# Design review: a nanobody against an Abiotrophia DUF1934 protein

## The starting design

The design began as a 112-residue nanobody (VHH) set against a DUF1934 domain-containing protein from Abiotrophia.

Target sequence: MRRVSIDLQVEQQIIYPDSQQVERYDHKTQAVLLELESFTKLTYQNLNQEPVEVKWLPQADGSTQIQVSQAQGILLFVPNQETTTSYQTPQGSWTLSVHTQHLHWHFEPADQPGKTRYALTIDYQLKNDQELLGNYRFRLIYVA

Starting nanobody: EVQLVESGGGLVQAGGSLRLSCVASGIINSRSIMAWYRQPPGNERDWVATIWKEKIEYADSVKGRFTVSRDNAKNTLYLQMNSLEPEDTATYYCWDLLRFIWGQGTLVTVSS

In silico complex, binder last:
């Protein structure tokens, strides 16, 4: 078990179906990295200063799923698969399809001696009843 | 970056009305899925209403009293609140689902 505070770069890009322009939402923040035998978890605050939790969930087949939890909902990223999420409303819950197009976990030696640079990149789509709502790239970059 | 700003909150007596605004610094058109939420003091954030295209859904507790509308030319979402009750006291938040962003909130206090 390792628990450490790290500097985190958070990047989110959005491209809507009828647009050529990329909306970017980037920020740097402090995060808490928790490494356990069964999973790794990273917790940070988003641009609204609300907690976000990212979990790396190793699977029996050797693949890794990524779960991102926020107050309004949970996104589960399974490589090359669609998953569903529900945004919390008592009578009017919205269920969206999340299609994970690309999920890449990269690490390399950092400039700091004895440290490793990690980058998580998730390319995904949000859909409602087969209607594409947006294309997304989510990235987390840190040194630990 | 698109930001959302709520305004129009304040103190009002029971039975009164208020109109809240949510102004976006970017486009909020018919493609945008927008919602109003509220957080009563000391409680969790509750869903109030959602608008997507022509479809609007309301929580049972506000149906018939609250009306959502939007002005695409001004990138503004409105919440018209009528027949206000003390139980409507809360901070009201605008939410853009596709961008995963909230506004900073506007406080509504309904007195007896």
């Amino acid at each position: 078990m390792r628990r450490v505070s790290i500097d985190l770069q958070v990047e989110q890009q959005i491209i809507y179906p009828d647009s050529q322009q990329v909306e970017r939402y980037d920020h740097k923040t402090q995060a808490v990295l928790l490494e356990l035998e069964s999973f790794t978890k990273l917790t940070y605050q988003n641009l609204n200063q609300e907690p976000v939790e990212v979990k790396w969930l190793p699977q029996a087949d050797g693949s890794t799923q990524i779960q991102v939890s926020q107050a309004q909902g949970i996104l589960l990223f399974v490589p090359n698969q669609e998953t569903t999420t529900s945004y919390q409303t008592p009578q009017g819950s919205w269920t969206l399809s999340v299609h994970t197009q690309h999920l890449h976990w990269h690490f390399e030696p950092a400039d700091q001696p004895g440290k490793t640079r990690y980058a998580l990149t998730i390319d995904y789509q949000l859909k409602n009843d087969q209607e594409l709502l947006g294309n997304y790239r989510f990235r987390l970059i840190y040194v630990a | 970056e698109v930001q959302l700003v709520e305004s129009g909150g304040g103190l009002v007596q029971a039975g009164g009305s208020l109109r809240l605004s949510c102004v976006a610094s970017g486009i909020i058109n018919s493609r945008s899925i927008m919602a109003w939420y509220r957080q009563p003091p000391g409680n969790e954030r509750d869903w109030v209403a959602t608008i997507w295209k022509e479809k609007i859904e309301y929580a049972d507790s506000v149906k018939g009293r609250f009306t959502v509308s939007r002005d695409n030319a001004k990138n503004t979402l409105y919440l018209q609140m009528n027949s206000l009750e003390p139980e409507d006291t809360a901070t009201y938040y605008c939410w853009d689902l596709l961008r995963f962003i909230w506004g900073q909130g506007t406080l509504v206090t309904v007195s007896s």

Structures and outcomes were computed rather than measured, so every binding effect is a prediction. Numbering is sequential along each chain, without an antibody scheme, and target residues are labelled as such.

CDR3 lay across the target's strands, with L97 against target Y87 and L96, L98 hydrogen-bonded to target Y136 through the backbone, and R99 salt-bridged to target E23. In CDR2, T50 and W52 rested on target W94, while K53 paired with target E131. Framework W47 covered target T89, P90 and Q91.

## CDR3 and CDR2 at target Y87 and W94

The first variant, L97S, replaced the leucine touching target Y87 and L96. It was expected to lower affinity, so the starting sequence remained the working design. Serine only grazed target Y87, L126 and Y136, probably being too small and polar for this hydrophobic patch.

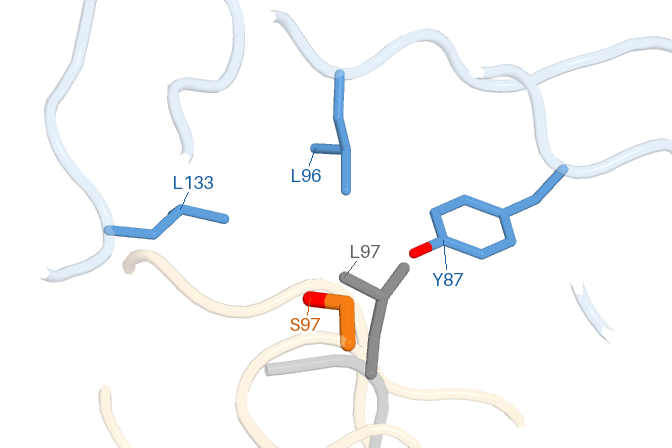
L97S near target Y87, L96 and L133, with the old side chain gray, the new one orange and target residues blue. Only one of the repeated predictions is pictured each time, with dashes for its possible hydrogen bonds; the description keeps to bonds found in a majority of the models.

W52F changed the ring lying against target W94, N128 and E131. Predicted affinity rose, and this became the working design. Phenylalanine kept target W94 and N128 and traded E131 for L133, suggesting that the smaller, nonpolar ring fitted better. Elsewhere, L97 lost target L96 and F100 lost target L126.

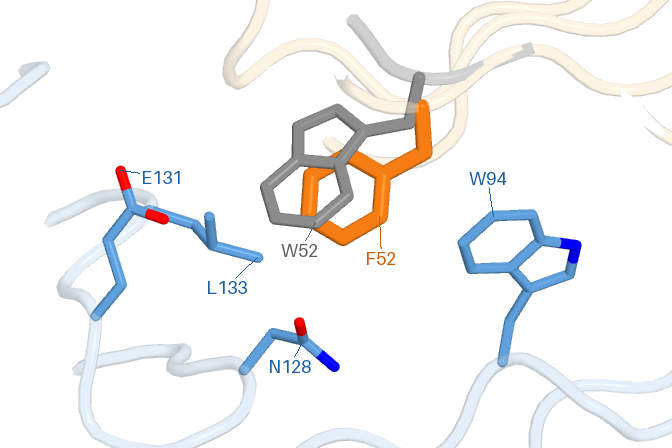
W52F with target W94, N128, E131 and L133.

## CDR1, CDR2 and the target's acidic residues

N29Y, R31D and R99E came together. N29 had hydrogen-bonded to target D18, R31 had salt-bridged target D18 and E131, and R99 had paired with target E23. The modelled interaction was far weaker than the working design's, and no reliable pose emerged. Two charge reversals facing acidic residues plausibly caused repulsion, though neither was isolated.

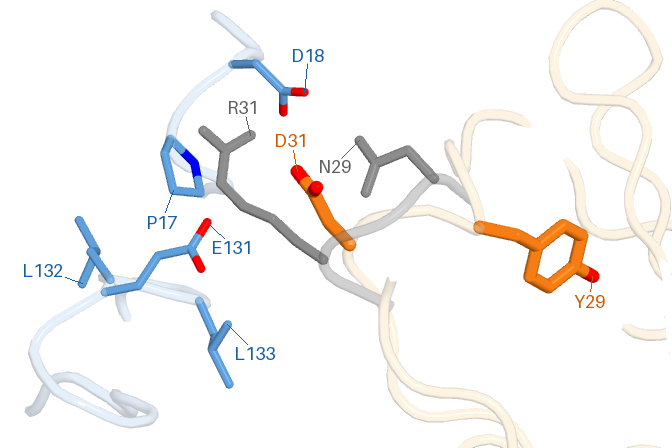
R31D and N29Y, laid onto the earlier design's pose, near target D18, E131 and L133.

I27Y, I33L and F52Y altered a residue without a steady partner, the contact with target L96, and the ring against target W94, N128 and L133. The substitutions greatly reduced predicted affinity. Y27 brushed target E23, L33 switched to target W94, and Y52 retained only W94. V2 also lost its backbone hydrogen bond to target Y25, so the binder may have seated differently.

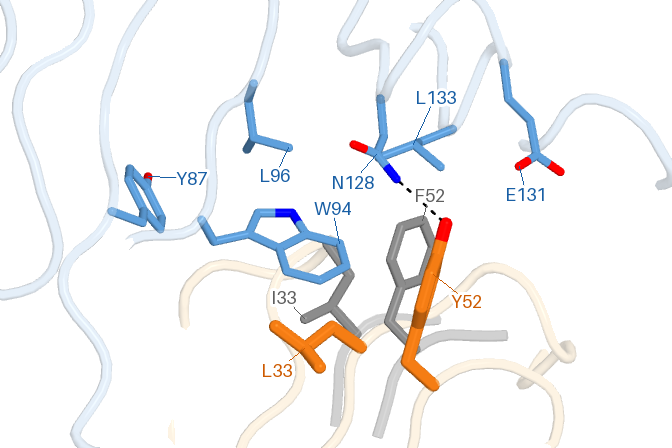
F52Y and I33L with target W94, L96, N128 and L133.

N29T, R31K and K53G changed three residues bonded to target D18 or E131. Against the working design, they were predicted to leave a poorer binder. T29 and G53 had no steady partners, while K31 touched both acids but salt-bridged only target D18. The thinner polar network was a likely cost.

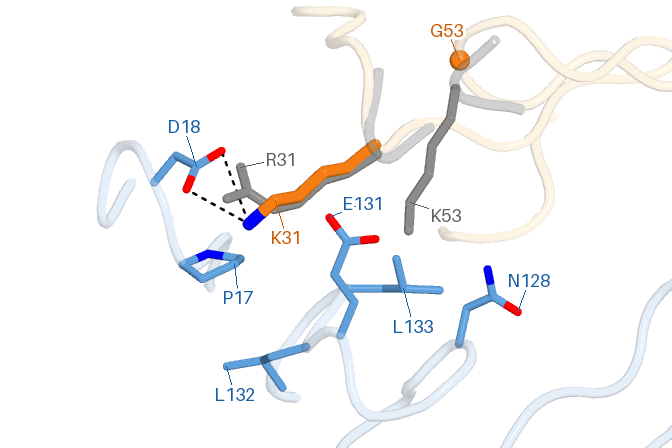
R31K and K53G near target D18, N128 and E131.

I33L, F52G and Y58D changed the contact with target L96, the ring beside target W94, and a tyrosine grazing target Q91. They were expected to lower affinity sharply. L33 again moved to target W94, G52 scarcely reached it, and D58 still grazed target Q91. Removing the ring probably left a gap.

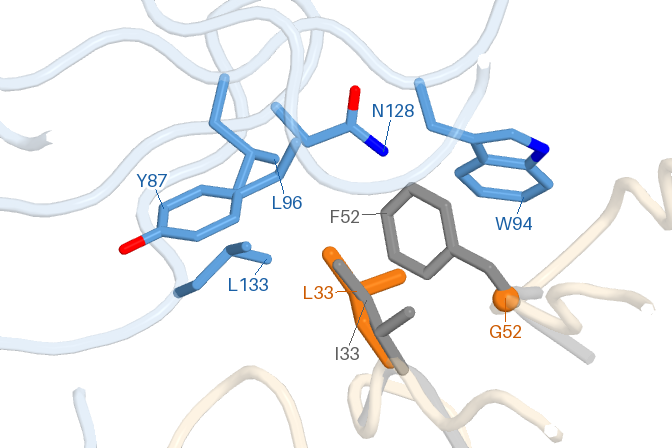
I33L and F52G with target W94, L96, N128 and L133.

N29Q, F52L and L97I altered the partners of target D18, W94 and Y87, respectively. Predicted affinity fell steeply. Q29 moved to target Y16 and Q21, L52 lost target L133, and I97 kept target Y87. L98 and R99 both stopped packing against target Y16, so the cost may have been spread across the loops.

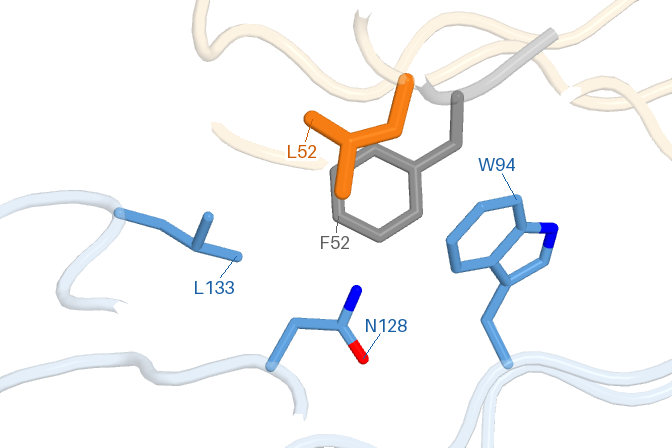
F52L with target W94, N128 and L133.

R31I, K55M and L97I replaced the arginine bridging target D18 and E131, a lysine on target W94, and the leucine on target Y87. The computed interaction was weaker than the working design's. I31 had no steady contact, M55 hardly reached target W94, and I97 kept target Y87. The lost salt bridges offered a plausible explanation.

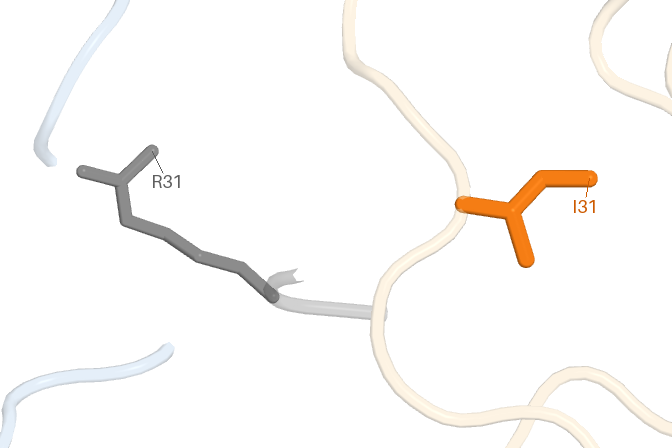
R31I, with the old binder laid onto the new pose and no target residue close enough to draw.

## The surfaces around target W94 and Y16

E57T, W95Q and R99I changed residues against target W94, against target Q72, and among target Y16, E23 and Y25, respectively. The substitutions greatly reduced predicted affinity and left the pose uncertain. Losing an aromatic contact and a salt bridge together may have undermined CDR3.

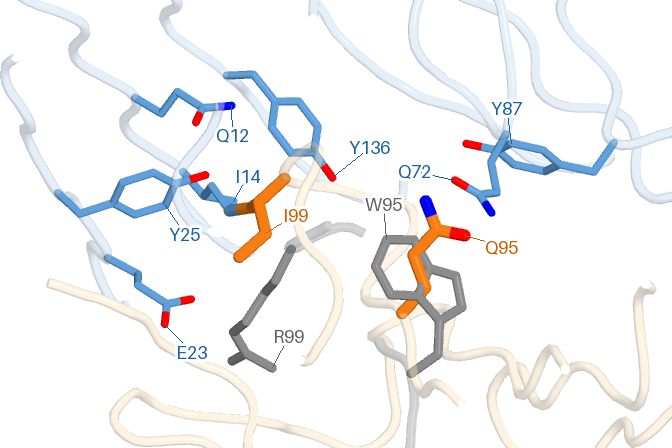
R99I and W95Q near target E23, Y25, Q72 and Y87.

T50L, F52T and K53H replaced two contacts with target W94 and a salt bridge to target E131. They were predicted to leave a much poorer binder, with no dependable placement. CDR2 gave up both a ring and a reliable positive charge, and either could have mattered.

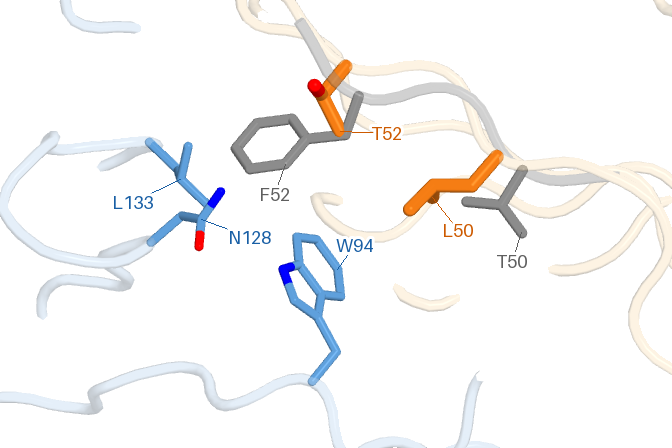
F52T and T50L near target W94, N128 and L133.

N29T, R31K and F52L revisited the partners of target D18, E131 and W94. They were expected to lower affinity. K31 kept both salt bridges, but T29 lost target D18 and L52 lost target L133. Preserving the charge pairs apparently could not offset the other losses.

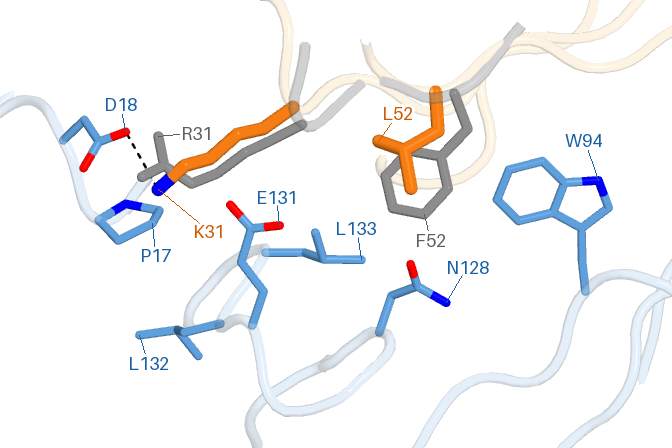
R31K and F52L with target D18, W94, E131 and L133.

R31K, F52L and F100Q changed the same arginine and ring, plus a residue hydrogen-bonded to target N48 through the backbone. Predicted affinity dropped sharply. Q100 kept that bond, K31 salt-bridged only target D18, L52 lost target L133, and L98 lost target Y16. These modest shifts did not clearly explain so large a drop.

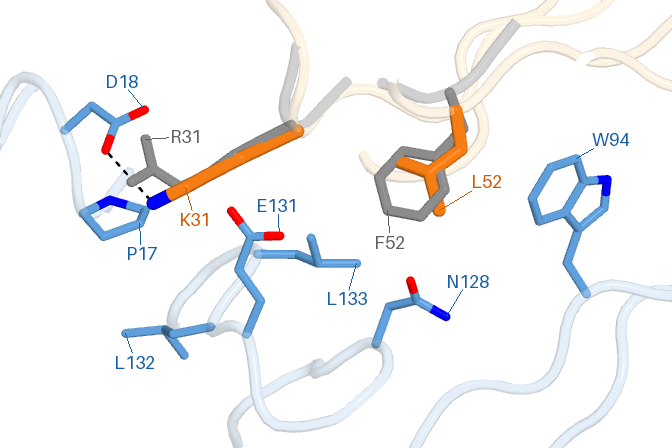
R31K and F52L beside target D18, E131, W94 and N128.

I33L was then tried alone, replacing the isoleucine against target L96. The modelled interaction was far weaker than the working design's, with no trustworthy pose. Side-chain branching seemed to matter in this background, and the mutation may have contributed to both earlier losses that included it.

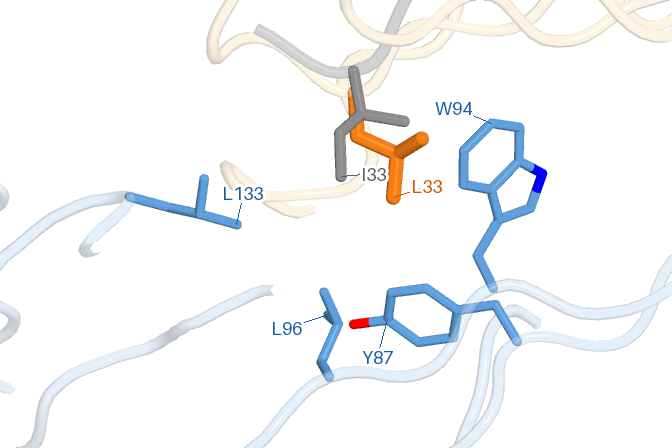
I33L near target Y87, W94, L96 and L133.

N29K, L98V and F100K altered the partners of target D18, of target Y16, L133 and Y136, and of target N48, respectively. The substitutions reduced predicted affinity. V98 kept leucine's contacts, K29 moved to target Y16 and Q21, and K100 made only glancing contacts. The lost hydrogen bonds to target D18 and N48 may have been responsible.

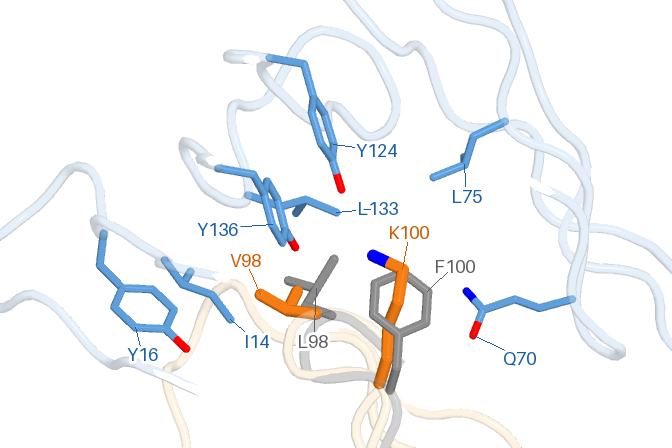
L98V and F100K with target Y16, L75, L133 and Y136.

## Around target Y87 and the adjoining loop

R31K, L97Y and F100Q changed the residues meeting target D18 and E131, target Y87, and target N48, respectively. They were predicted to leave a better binder, which became the working design. K31 kept the target D18 salt bridge, Q100 kept its backbone bond, and Y97 spanned target Q72, Y87 and L96. New hydrogen bonds joined T50 to target Y87 and K53 to target N128, although R99 lost its bond to target Y25. R31K and F100Q had fared badly alongside F52L, so retaining F52, adding the broader Y97, or both probably made the difference.

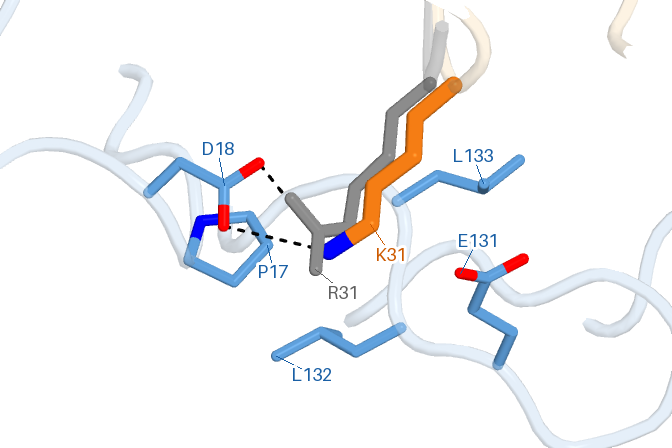
R31K with target D18, E131 and L133.

I27E, T50Q and L98I changed a residue grazing target D18 and S19, the threonine bonded to target Y87, and the leucine at target Y16, L133 and Y136. They were expected to lower affinity greatly. The pose shifted: E27 reached target Y16 and S19, Q50 moved to target Q91, and I98 lay against target W94 and L133. The hydrogen bonds to target D18, Y87 and Y136 disappeared, which the new contacts apparently did not repay.

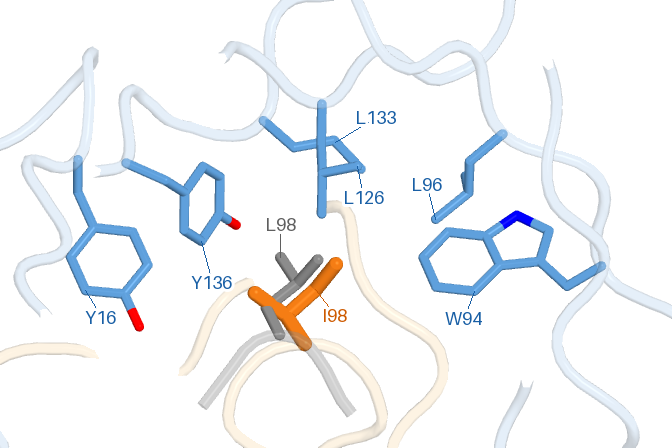
L98I with target Y16, W94, L133 and Y136.

I33L, K55R and E57L replaced the isoleucine on target Y87 and L96 and two residues on target W94. Predicted affinity rose, and all three were carried forward. L33 kept only target Y87, R55 added a hydrogen bond to the backbone of target S93, and L57 covered target G92 and W94. Better coverage around target W94 was a plausible cause. I33L had been damaging alone, so its effect probably depended on its neighbours, perhaps Y97, which already covered target L96.

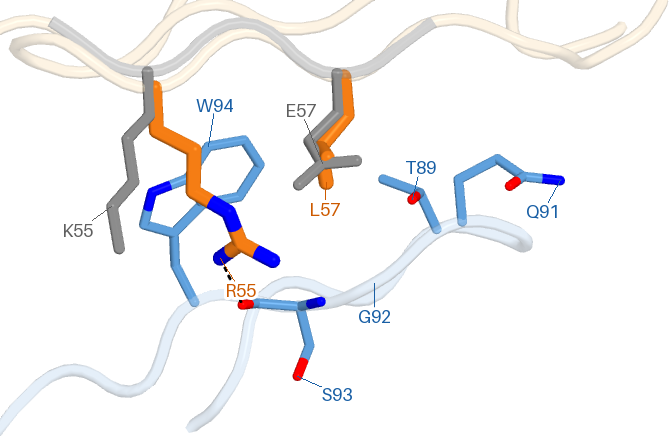
E57L and K55R with target Q91, G92, S93 and W94.

## The resulting design

That last variant was the best overall, carrying R31K, I33L, W52F, K55R, E57L, L97Y and F100Q. It had a confidently modelled interface and was predicted to bind far better than the start.

Final nanobody: EVQLVESGGGLVQAGGSLRLSCVASGIINSKSLMAWYRQPPGNERDWVATIFKERILYADSVKGRFTVSRDNAKNTLYLQMNSLEPEDTATYYCWDYLRQIWGQGTLVTVSS

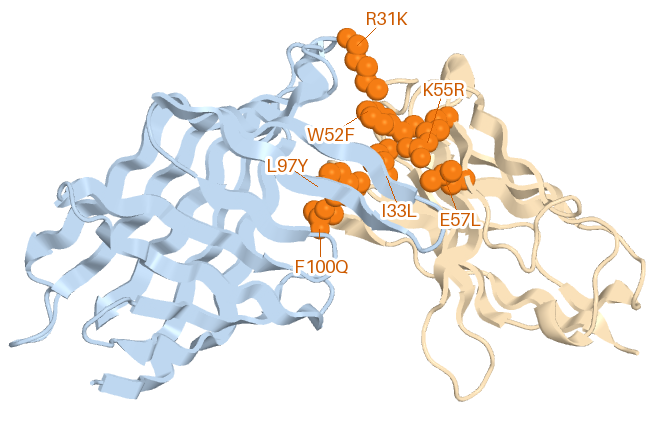
The whole final complex, with the target pale blue, the binder pale orange and side chains differing from the start as orange spheres.

## What this target wants

The predictions favored broad coverage of target Y87, L96 and W94. On the binder, that meant tyrosine at 97, phenylalanine at 52, threonine at 50 bonding to target Y87, and R55 and L57 around target W94. Among these, only W52F was isolated as an improvement.

They also favored positive side chains at binder positions 31, 53 and 99, facing target D18, E131 and E23, with N29 bonding to target D18 and L98 lying against target Y16 and L133. Binder position 100 accepted glutamine, which kept the backbone bond to target N48.

The predictions argued against serine at binder position 97, replacing F52, and removing or reversing those positive charges, although the last two were tested only in combinations. Position 33 was sensitive to context, and leucine there was favored only in the company of the other final mutations.